Substitutions in a nanobody against a bacterial toxin

The target, a bacterial toxin: MKPFNWNHIKNQQLIEDRQISFEDILFFIQKGRLLDDIEHPNKTKYLNQRVFVVEVDEYAYLVPYIESDNEIFLKTVIPSRKATKQYLGGKS

The starting binder, a nanobody: QVQLVESGGGLVQAGGSLRLACIASGRTSSIRLMAWFRQAPGKEREFVAAITWIVGITYYGESVKGRFTISRDNAKNTVYLQMNRLKPEDTAVYFCAASERVRAGNLGPSNFDFWGQGTQVTVSS

The site combines a nonpolar patch, including target F4, L26, I29, L34, F52 and I72, with a charged region around target D36, D37, R50 and E67. The binder's CDR2 loop brings I54, V55 and I57 to the patch, R32 in CDR1 reaches the charges, and residues 100 to 104 in CDR3 lie near the target strand from L35 to I38. Numbering is sequential along each chain and follows no antibody scheme. All structures and outcomes here are model predictions, so experiments might show something different.

Is it true that the binder's V102Y variant binds more poorly than the starting design?

Result: Yes, it is predicted to bind far more poorly. Valine rests against target D36 and D37 and makes a backbone hydrogen bond to D36. With tyrosine the binder cannot be placed reliably, perhaps because the ring is too bulky to lie along this strand. Valine stays.

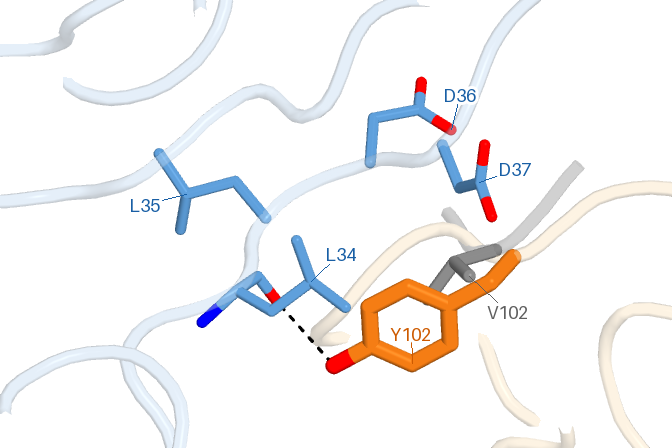
V102Y beside target L34, L35, D36 and D37, with the old side chain gray, the new one orange and target residues blue. The close-ups each come from a single predicted structure, whose polar contacts are dashed; the text counts only contacts that most of the models share.

Could R103N cost the binder some of its grip?

Result: No, the predicted grip tightens, and N103 is carried forward. Both residues make the same backbone hydrogen bond to target D36, and binder I57 loses contact with target I29, so the contacts do not explain the gain.

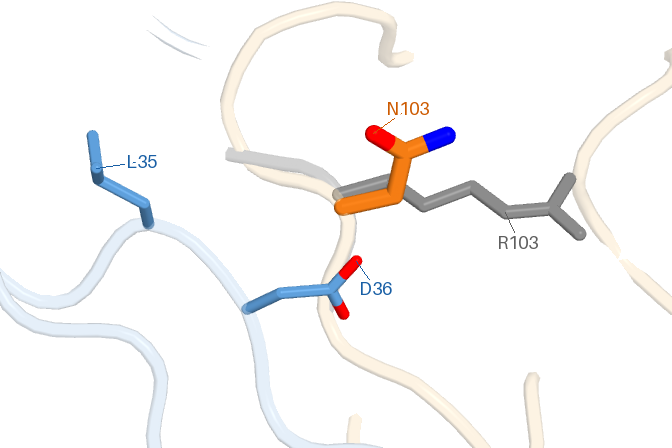
R103N beside target L35 and D36.

Does combining S29R, E100N and A104S hurt binding?

Result: No, the computed effect is essentially neutral, and none is kept. Binder R29 gains a salt bridge to target D69, N100 retains the backbone bond to target R50, and S104 adds hydrogen bonds to the backbone of target L34 and L35. The new polar contacts may only repay the cost of shedding water.

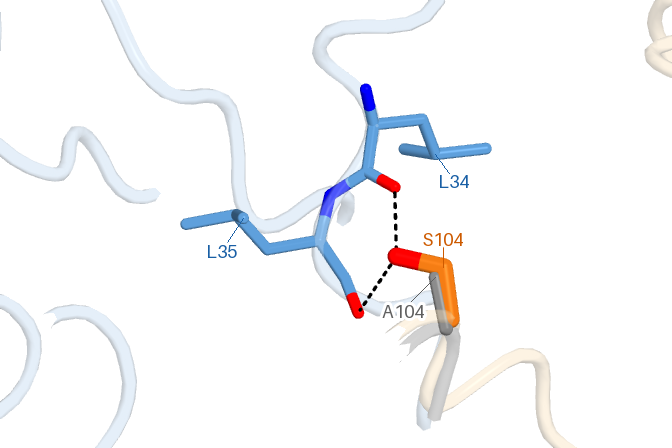
A104S beside target L34 and L35.

Claim: the variant with R32Q, I54L and I57F binds better than the best design so far. Agree or disagree?

Result: Disagree; it is predicted to bind far worse and is dropped. No dependable binding arrangement emerges. Glutamine lacks the charge for arginine's salt bridges to target D37 and E67, while the other substitutions reshape side chains touching target I72, G32 and L34. The blame cannot be assigned to any one.

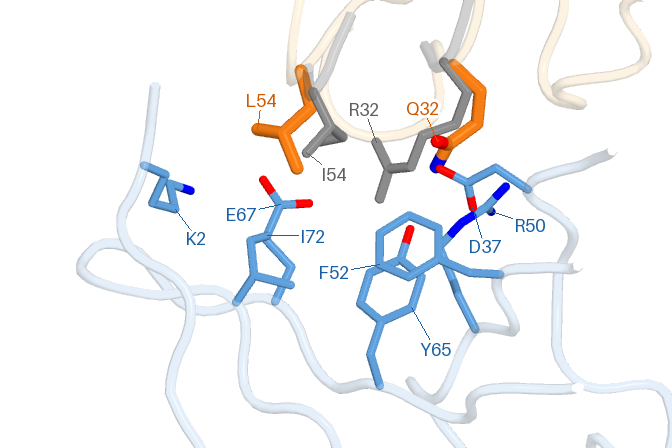
I54L and R32Q laid onto the earlier pose, near target D37, R50, F52, Y65, E67 and I72.

Does the V55F variant bind more poorly than the best design so far?

Result: No, it is predicted to bind more strongly, and F55 is kept. Valine touches target M1, I29 and Q30, whereas phenylalanine nestles among F4, L26, I29 and F52. Binder I54 also gains contacts with target F4, F52 and Y65. The ring probably fills the nonpolar patch more completely.

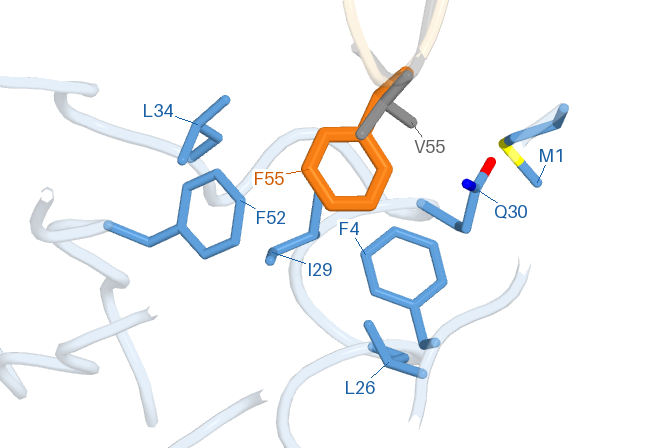
V55F among target M1, F4, L26, I29, Q30 and F52.

Could I57V loosen the binder's hold?

Result: Yes, the modelled hold loosens, so isoleucine stays. It lies against target I29 and L34, while valine, one carbon smaller, only grazes I29 and seems too short to cover L34.

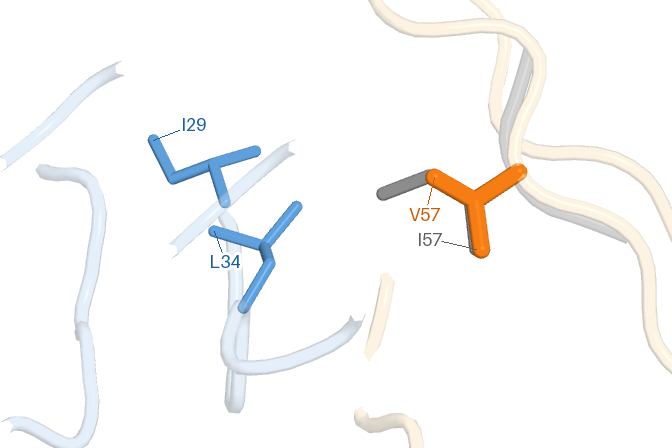
I57V beside target I29 and L34.

Does R32K harm binding to the target?

Result: Yes, predicted binding suffers, and arginine stays. Lysine keeps the salt bridge to target E67 but loses the one to D37 and the hydrogen bond to Y65, while still lying near the like charge of R50. Binder V102 also loses its backbone bond to target D36. Arginine's broad, forked tip can probably engage more partners than lysine's single amine.

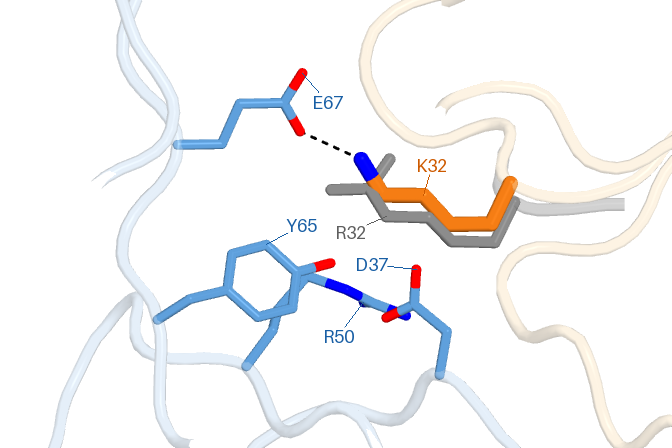
R32K among target D37, R50, Y65 and E67.

Claim: R32K, E100L and N103G together make a better binder. Agree or disagree?

Result: Disagree; computed binding is far worse, and all are discarded. The original residues bond with target D36, D37, R50, Y65 and E67, but the variant's position on the target is uncertain. R32K is unfavorable alone, and glycine might make CDR3 too flexible, though its share is not isolated.

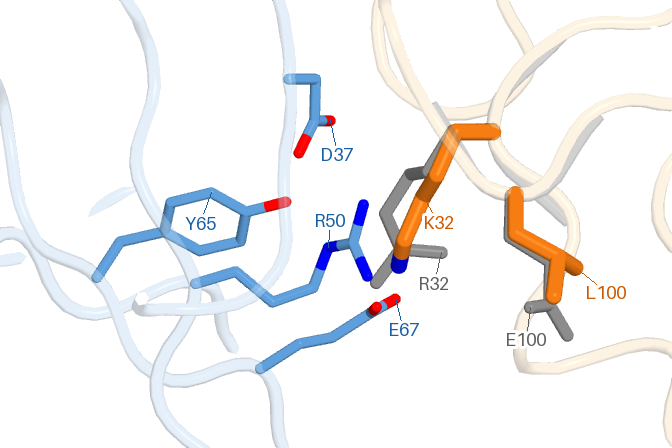
R32K and E100L laid onto the earlier pose, near target D37, R50, Y65 and E67.

Is it true that F55Y binds more poorly than the best design so far?

Result: Yes, far more poorly in the prediction, so F55 remains. The complex can no longer be modelled with confidence. Tyrosine adds only a hydroxyl, which may be crowded or lack a hydrogen-bond partner among target F4, L26, I29 and F52.

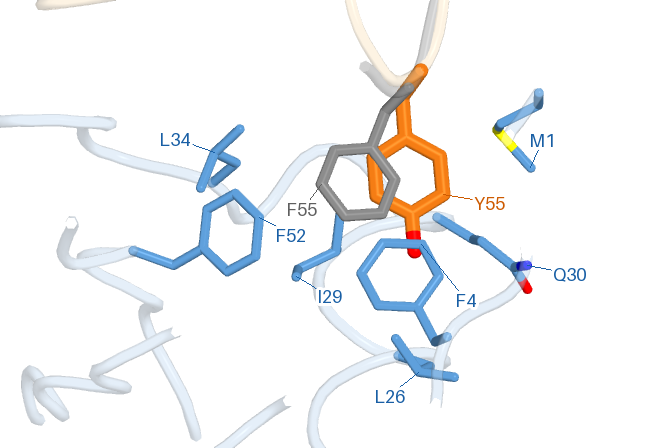
F55Y among target F4, L26, I29 and F52.

Could F55K cost the binder some grip?

Result: Yes, the predicted grip loosens greatly, and F55 again remains. Lysine gives no reliable fit. It removes the ring and would bring a charge into the same oily patch, which suggests, as tyrosine does, that polar groups are unwelcome here.

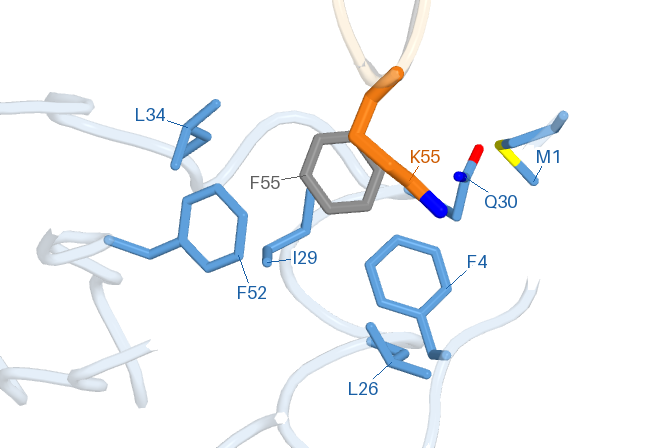
F55K laid onto the earlier pose, among target F4, L26, I29 and F52.

Does S99R hurt binding?

Result: No, it is predicted to help, and R99 is carried forward. Neither residue touches the target consistently. Binder R101 regains a hydrogen bond to target Y87 seen in the starting design, while binder I57 loses contact with target I29. The benefit may be indirect, through the shape of CDR3.

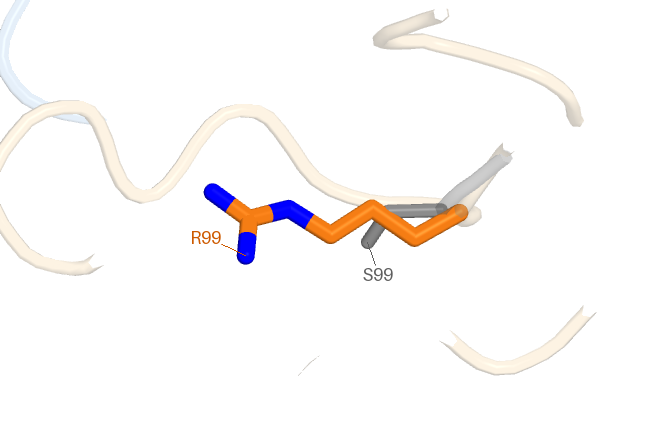
S99R, with no target residue close enough to be drawn.

Claim: the A104K variant improves on the best design so far. Agree or disagree?

Result: Disagree; it is expected to bind worse, and alanine stays. Lysine preserves the backbone pairing with target L35, leans against that residue and adds a hydrogen bond to the backbone of target G32. These added contacts leave the decline unexplained.

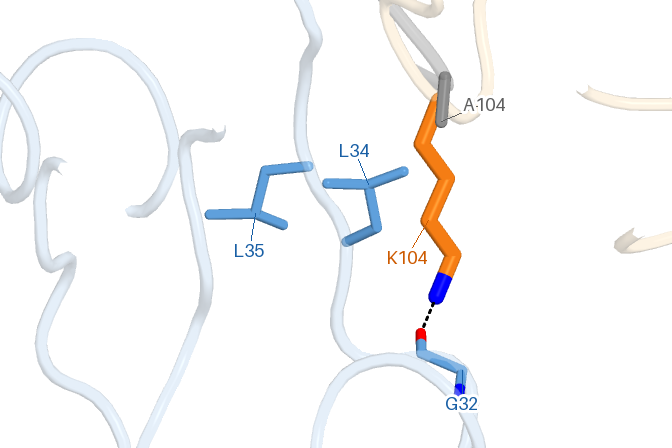
A104K beside target G32, L34 and L35.

Does the N103K variant bind more poorly than the best design so far?

Result: Yes, its predicted binding is far poorer, so N103 stays. Lysine still touches target D36 but loses the backbone hydrogen bond to it. That loss may matter, although arginine makes the bond and still trails asparagine, so long, positive side chains may simply fit less well here.

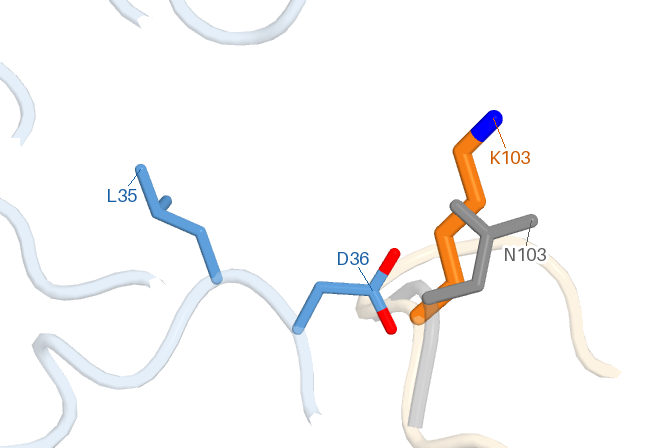
N103K beside target L35 and D36.

Could E100K weaken the binder's hold?

Result: No, the computed hold stays about as before, and the substitution is not adopted. Both residues bond to target R50 through their own backbone, which may be why reversing the charge matters so little.

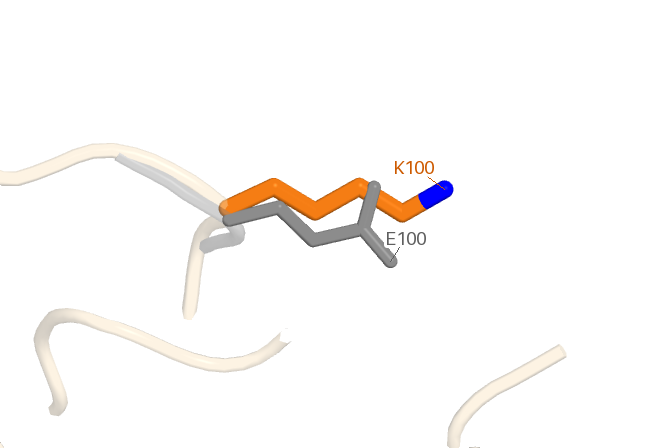
E100K, with no target residue close enough to be drawn.

With R99 now in place, does I57V hurt binding?

Result: Yes, predicted binding suffers again, and valine is rejected. Isoleucine sits against target L34, whereas valine merely brushes I29 and G32. Lost contact with L34 is common to both I57V variants and is the likely cause.

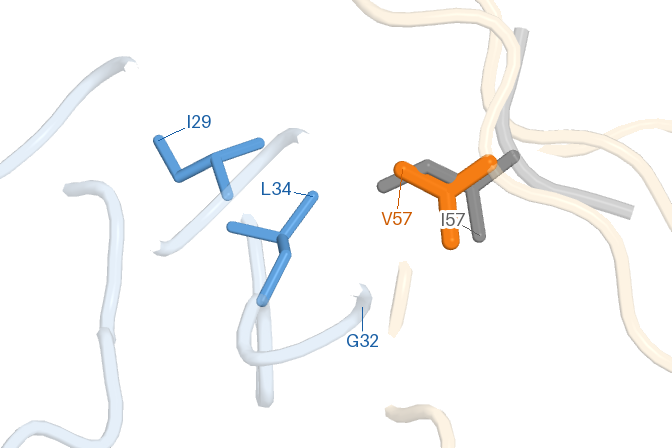
I57V beside target I29, G32 and L34.

Claim: I57L, E100K and L107Y together beat the best design so far. Agree or disagree?

Result: Agree, the variant is predicted to bind better, and all three are kept. Binder L57 maintains contact with target L34, K100 keeps the backbone bond to target R50, and position 107 has no lasting target contact before or after. Binder A104 now settles against target L35. E100K alone is neutral, but the gain cannot be credited to any single substitution.

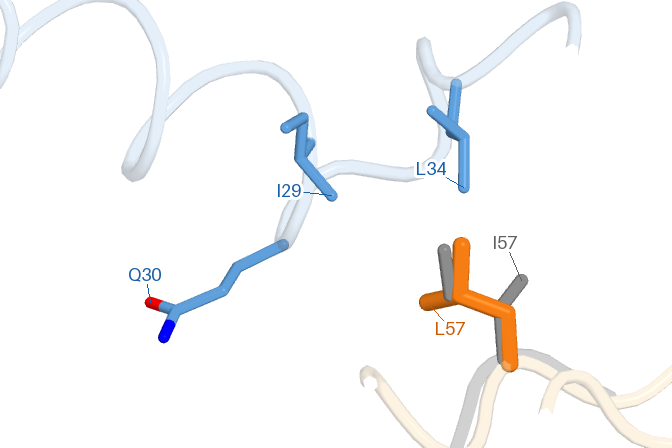
I57L beside target I29, Q30 and L34.

This last variant is the best overall. It carries V55F, I57L, S99R, E100K, R103N and L107Y, has a confidently modelled interface, and is predicted to bind far better than the starting design.

Its sequence: QVQLVESGGGLVQAGGSLRLACIASGRTSSIRLMAWFRQAPGKEREFVAAITWIFGLTYYGESVKGRFTISRDNAKNTVYLQMNRLKPEDTAVYFCAARKRVNAGNYGPSNFDFWGQGTQVTVSS

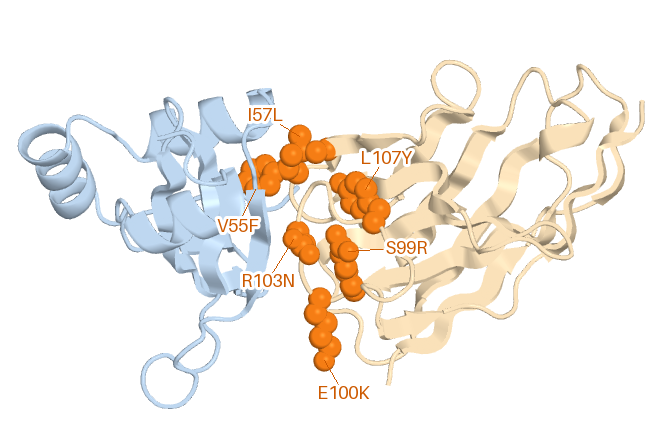
The whole final complex, with the target pale blue, the binder pale orange and side chains that differ from the start as orange spheres.

On the target's nonpolar patch, the predictions favor phenylalanine at binder position 55, flanked by I54 and by a leucine or isoleucine at 57 that reaches target L34. In the charged region they favor arginine at 32, linking target D37, E67 and Y65.

In CDR3 they favor backbone hydrogen bonds to target L35, D36 and D37, made by the compact binder residues V102, N103 and A104, with R101 engaging target D36, I38 and Y87. Arginine at 99 appears to help indirectly, and position 100 accepts either charge. They argue against tyrosine or lysine at 55, valine at 57, tyrosine at 102, and lysine at 32, 103 or 104.